Interviewer: An arginine sits in a loop beside a histidine and a proline at this site on our target, a CoA-binding domain-containing protein.

The target sequence: MLPATAPGDNRDMSTSPHRNDDTVIRHLLTTPATWAVVGLSANTQRTAYGVSQFLRSTLGHRIIPVHPRAEEALGETGYAALADIPDGTAVEVVDLFVNSSLVGTIVDEAIAQKDRLGIQALWLQLGVVDEAAAARAAEAGLDVVMNTCPKIEYPRFRV

The starting 87-residue minibinder: NNMTPKEVYEYANRRIERVMEEYARKLAKVPEGEKIFEEFAEAYFSPGAKKKVAKVKKKYSKYADLISEAERKLDKILDEYYGYVYV

The predicted pose of the binder on its target:
């Protein structure tokens, strides 16, 4: 006899694991738009820097750096938080290079800024996983890509 | 080391405070030292800090090496902290 779930365990009834949608990924990567990159500073040794160069130079996206130090990066003015990005700036994607234990707070900030900035999608980078935050973002009407990188995904769509 | 995110943040701030106190004391020994320290501190903790600190070092060029020493110590603390926060 195979064991069922433990008595009182209702996790299966409330949430399902997030699955990335290849149609969403293709759209985000191949349609030039503005990406706010959370974790992007002038520090060229951080992963966010190299991925942002790829997004800008290869895929033609505009990059807005978001980092508490608000440093200029890639020739773009930086902001300390999503809320500091000026009204009237359209941001399609918020790209999150934030530790999984902390990313949920930034996802909630992005949800709060959704209508003001026109945010359509959140991209939680490779190694960044928060299923509950992904669910909150989806409930708020955002597309979610989680635990992957544009550099990994883009070759899959260029044949 | 099971520090919470708040504890990590507070630890980084205590390290920053110790550096700031060290260089406040070192600068207090030189002409205009309190003013130099205040201008450095304001510049370092402002948006666009790199350019602003460079201006402070140019304005007080005799003490630029001391300011750079403080800057390097603070940069190390912040790099470690942001290495925790960001992937």
């Amino acid at each position: 006899m195979l064991p069922a779930t433990a008595p009182g365990d209702n996790r299966d009834m409330s949430t399902s694991p997030h699955r990335n949608d290849d149609t969403v990924i293709r759209h985000l990567l191949t349609t030039p738009a503005t990406w706010a990159v959370v974790g992007l500073s002038a520090n060229t040794q951080r992963t966010a820097y190299g991925v942002s160069q790829f997004l800008r130079s290869t895929l033609g996206h505009r990059i807005i750096p978001v980092h508490p130090r608000a440093e200029e990066a890639l020739g773009e003015t930086g902001y300390a938080a999503l809320a500091d990005i000026p009204d009237g700036t359209a941001v399609e994607v918020v790209d999150l290079f934030v530790n999984s234990s902390l990313v949920g707070t930034i996802v909630d900030e992005a949800i709060a800024q959704k209508d003001r900035l026109g945010i359509q999608a959140l991209w939680l980078q490779l190694g960044v996983v928060d299923e509950a935050a992904a669910a909150r973002a989806a409930e708020a009407g955002l597309d979610v890509v989680m635990n992957t990188c544009p550099k990994i995904e883009y070759p899959r769509f260029r044949v | 080391n099971n520090m919470t995110p708040k504890e990590v943040y507070e630890y980084a701030n205590r390290r920053i405070e110790r550096v700031m106190e060290e260089y406040a004391r070192k600068l207090a020994k030189v002409p205009e030292g309190e003013k130099i320290f205040e201008e450095f501190a304001e510049a370092y903790f402002s948006p666009g800090a790199k350019k602003k600190v460079a201006k402070v070092k140019k304005k007080y060029s005799k003490y630029a090496d001391l300011i750079s020493e403080a800057e390097r110590k603070l940069d190390k603390i912040l790099d470690e902290y942001y290495g925790y926060v960001y992937v």

How do they meet?

Designer: Every structure and binding effect here comes from computation, not experiment. That arginine, target Arg69, lies against Leu78 and Tyr82 of the binder's fourth helix. In the binder's tail, Tyr86 nestles among target Val38, Gly39, His67, Pro68 and Val98.

Interviewer: How does the first step, Y44D+Y84I, compare with the starting binder?

Designer: It probably underperforms badly. Binder Tyr44, in helix two, grazes target Arg69, and Tyr84, in helix four, hydrogen-bonds through its backbone to target Asn99. The variant cannot be placed reliably, so the cause is unclear.

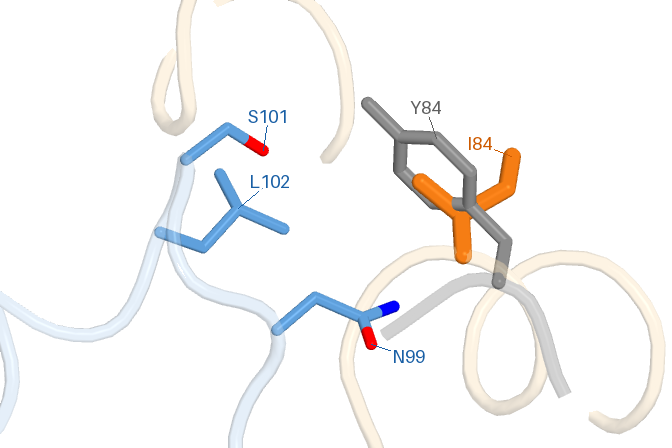
Y84I near target Asn99, Ser101 and Leu102, with the old side chain gray, the new orange and the target's residues blue. Only one of the repeated predictions is pictured each time, with dashes for its possible hydrogen bonds; a bond that most other predictions lack is treated as absent in the text.

Interviewer: Is Y86W+V87F tolerated?

Designer: No, predicted affinity falls steeply. Binder Val87 originally rests on target Phe97 and Val128, next to Tyr86's niche. Enlarging both may overcrowd the tail, though no dependable arrangement emerges to show it.

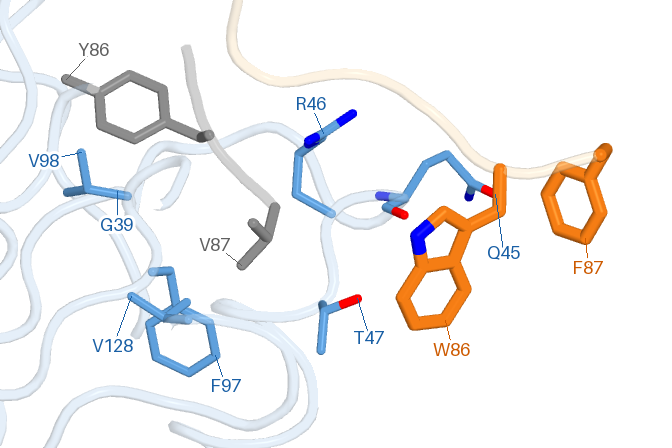
Y86W+V87F, overlaid on the earlier pose, near target Gly39, Arg46, Phe97 and Val128.

Interviewer: Any binding penalty from P5W+Y86Q?

Designer: Yes, a large predicted one. Binder Pro5, in helix one, touches target Leu102. Tryptophan adds bulk there, while glutamine removes the tail's aromatic ring. Either could be why the binder's position becomes uncertain.

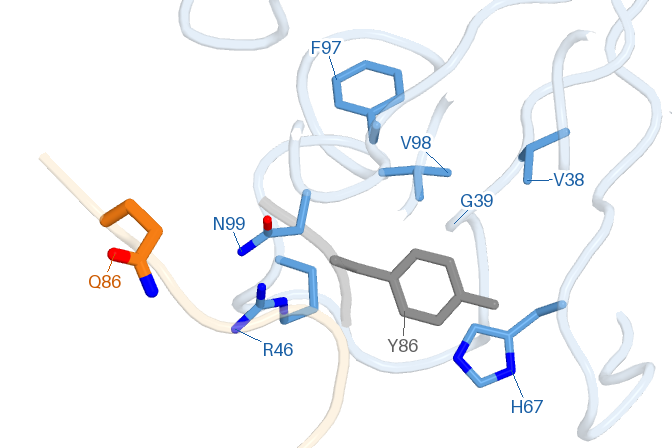
Y86Q, overlaid on the earlier pose, near target Val38, Gly39, His67 and Val98.

Interviewer: Is binding impaired by Y44F+L78I?

Designer: Yes, in the prediction. Binder Phe44 loses tyrosine's faint touch on target Arg69, while Ile78 lies against that arginine as leucine does. The missing hydroxyl or altered branching might matter, but the contacts explain little.

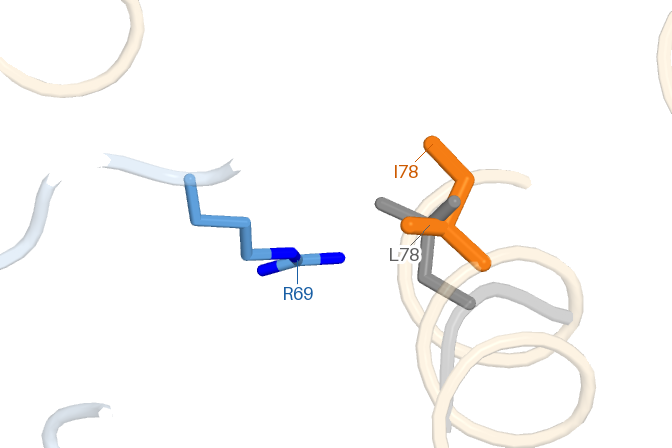
L78I beside target Arg69.

Interviewer: How does L78E+V85R compare with the best design so far, still the original?

Designer: It probably does far worse. Binder Val85, in helix four, pairs backbones with target Asn99 and touches Leu102. Both mutations put charges where hydrophobic side chains pack, a plausible cost, although the variant has no trustworthy placement.

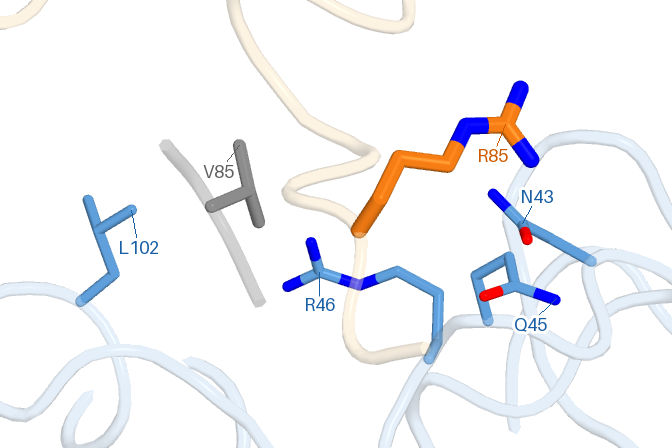
V85R, overlaid on the earlier pose, near target Asn43, Gln45, Arg46 and Leu102.

Interviewer: Is N1D+P5D tolerated without loss of affinity?

Designer: Yes, and predicted affinity even improves. Binder Asp5 keeps proline's contact with target Leu102 and adds a hydrogen bond to Ser101, which proline's side chain cannot make. Binder position 1 has no lasting contact either way, so Asp5 is the likelier contributor, though it isn't isolated. Both carry forward.

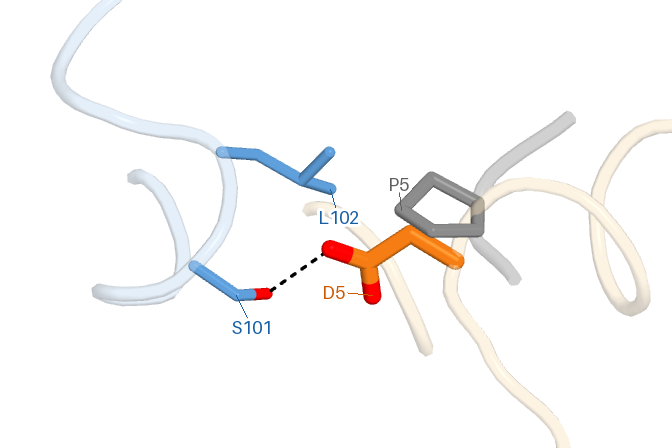
P5D beside target Ser101 and Leu102.

Interviewer: Any penalty from Y44I+V87P?

Designer: None; it's a predicted bonus, and both stay. Binder Ile44 grazes target Arg69 as before. Val87 has a backbone hydrogen bond to target Phe97 and rests on Phe97 and Val128; proline, lacking an amide hydrogen, lies against target Val98 and Asn99 instead. Target Arg46 also switches its hydrogen bond from binder Tyr86's backbone to Asp79's. The tail may settle better, but the two mutations can't be separated.

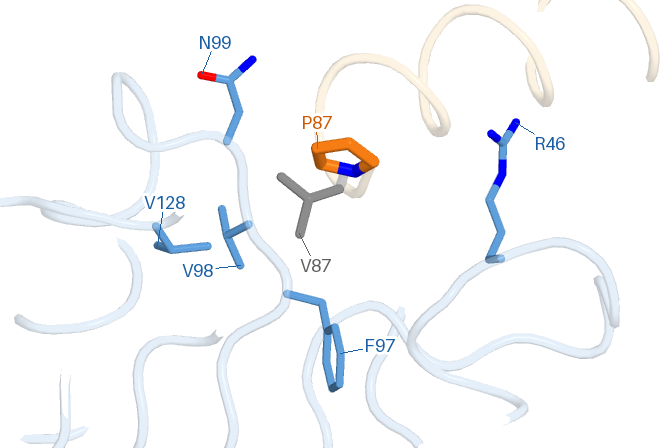
V87P among target Arg46, Phe97, Val98, Asn99 and Val128.

Interviewer: Is binding impaired by P47T+D79K?

Designer: Yes, severely, as modelled. Binder Pro47, in a loop, touches target Ala80. Asp79, in helix four, hydrogen-bonds to target Asn43 and forms a salt bridge with Arg46. Neither replacement holds a contact, and lysine plausibly repels that arginine. The binder shifts, breaking its Gly48 and Asp75 links to target Arg69 and pulling its Tyr82 off target His67.

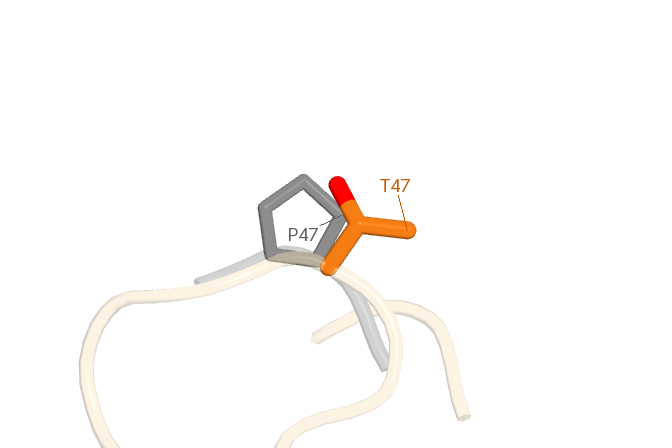
P47T, with the old binder overlaid on the new pose and no target residue near enough to draw.

Interviewer: How does I16L+A49P compare with the best design so far?

Designer: It probably outperforms it, so both are kept. In helix one, binder Leu16 reaches target Met1 and Leu2, hydrophobic partners that isoleucine doesn't hold. In helix three, Ala49 only brushes target Arg69, whereas Pro49 rests on Arg69 and Glu71, and binder Lys50's backbone gains a hydrogen bond to Glu71. Proline may steady the start of that helix.

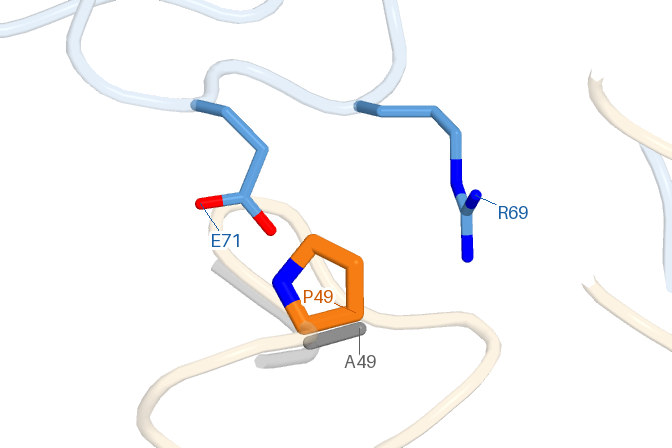
A49P beside target Arg69 and Glu71.

Interviewer: Is Y84W+Y86F tolerated?

Designer: Yes, with predicted affinity about unchanged, so neither is adopted. Binder Trp84 keeps the backbone bond to target Asn99 and contact with Leu102, although binder Asp5 slips off that leucine. Phe86 retains all of tyrosine's packing partners, suggesting that the ring matters more than its hydroxyl.

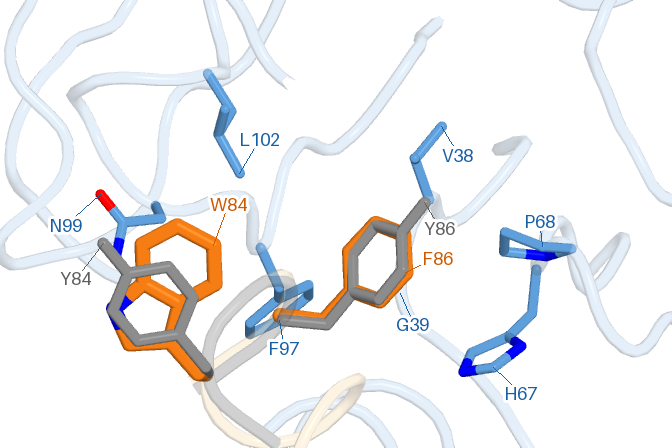
Y84W+Y86F near target Val38, His67, Pro68, Asn99 and Leu102.

Interviewer: Any penalty from P47S+G48D?

Designer: Yes, a computed penalty. Binder Ser47 gives up proline's contact with target Ala80 and merely skims Arg69 and Ala70. Asp48 preserves glycine's backbone bond to target Arg69, but binder Pro49 and Lys50 lose target Glu71. The loop's shape may depend on proline's rigidity or glycine's freedom to turn.

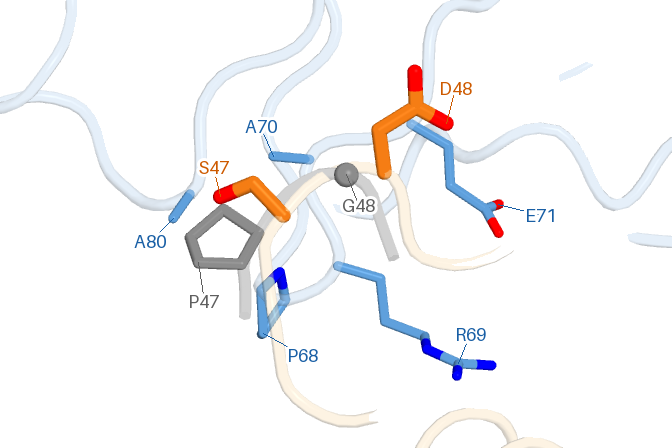
P47S+G48D near target Arg69, Ala70, Glu71 and Ala80.

Interviewer: Is binding impaired by Y82E+V85I?

Designer: Yes, it's expected to weaken greatly. Binder Glu82 still touches target His67 and gains a salt bridge with Arg69, but loses tyrosine's packing against Pro68 and Arg69. Ile85 keeps valine's contacts, while binder Tyr86 loses target Val38. A charge pair seems a poor substitute for a broad ring, though isoleucine's bulk may contribute.

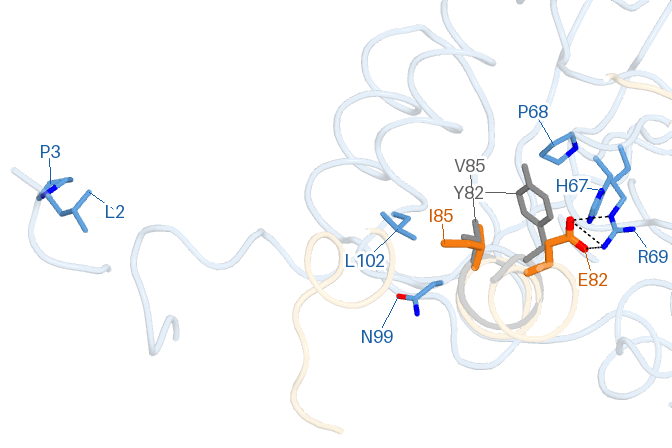
Y82E+V85I near target His67, Pro68, Arg69, Asn99 and Leu102.

Interviewer: How does Y86F+P87E measure up?

Designer: It probably underperforms the best design so far. Binder Phe86 again keeps its neighbours. Glu87 trades proline's packing for a backbone bond to target Phe97. New hydrogen bonds reach target Leu2 and Asn43, but the Glu71 contacts disappear. Since Y86F is tolerated alongside Y84W, glutamate is the likelier cause.

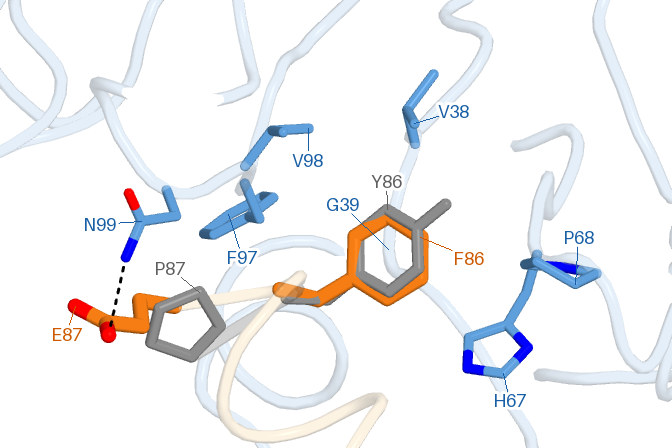
Y86F+P87E near target His67, Phe97, Val98 and Asn99.

Interviewer: Is L16N+Y82F tolerated?

Designer: No, much of the predicted affinity is lost. The binder's polar Asn16 lets go of target Met1 and Leu2. The binder also shifts: Phe82 leaves target Arg69, keeps His67 and Pro68, and reaches Val38, Gly39, Val98 and Leu102, largely Tyr86's territory before. Losing either the leucine or the hydroxyl could be responsible.

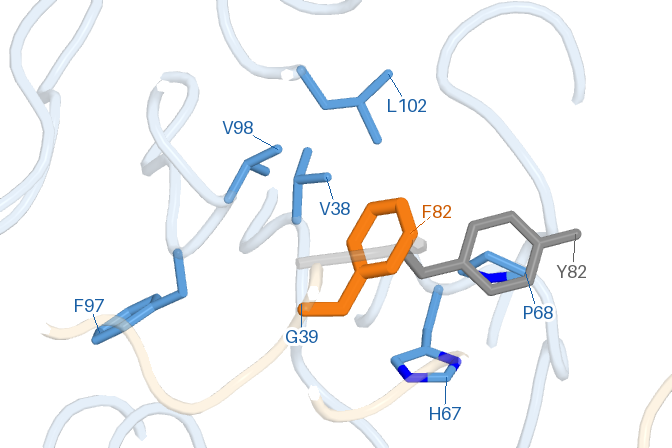
Y82F, with the old binder overlaid on the new pose, near target Val38, His67, Pro68 and Val98.

Interviewer: Any penalty from Y9R+P49A?

Designer: Yes, modelled binding weakens. Binder Tyr9, in helix one, rests on target Leu2, while arginine finds no lasting partner. Restoring Ala49 leaves only a light touch on target Arg69 and removes both Glu71 contacts. That fits a useful role for proline, without isolating it.

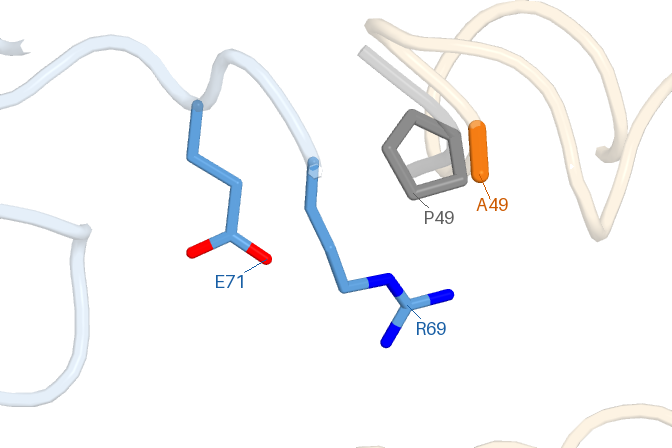
P49A beside target Arg69 and Glu71.

Interviewer: Which design comes out best overall?

Designer: The one carrying N1D+P5D+I16L+Y44I+A49P+V87P. It is predicted to bind far better than the start, with a confidently modelled interface.

Its sequence: DNMTDKEVYEYANRRLERVMEEYARKLAKVPEGEKIFEEFAEAIFSPGPKKKVAKVKKKYSKYADLISEAERKLDKILDEYYGYVYP

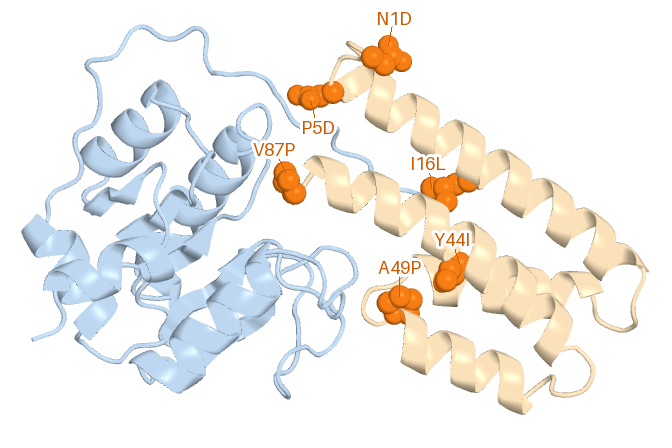
The final complex, with the target pale blue, the binder pale orange and side chains that differ from the start as orange spheres.

Interviewer: What does this target want from a binder?

Designer: The predictions favor aromatic rings around target His67 and Pro68: tyrosine at binder position 82, and tyrosine or phenylalanine at 86. They favor binder Asp75 and Asp79 facing target Arg69 and Arg46, with compact nonpolar packing from binder Leu78, Val85 and Pro87. The binder's Pro47, Gly48 and Pro49 suit target Ala80, Arg69 and Glu71. In helix one, Tyr9 and Leu16 cover the target's hydrophobic N-terminus, and Asp5 offers target Ser101 a hydrogen bond.

The mutations come in pairs, so individual warnings are inferences. Still, the predictions disfavor charges at binder positions 78, 82, 85 and 87, lysine at 79, polar replacements at 9, 16, 47 and 86, and enlarging both tail residues together.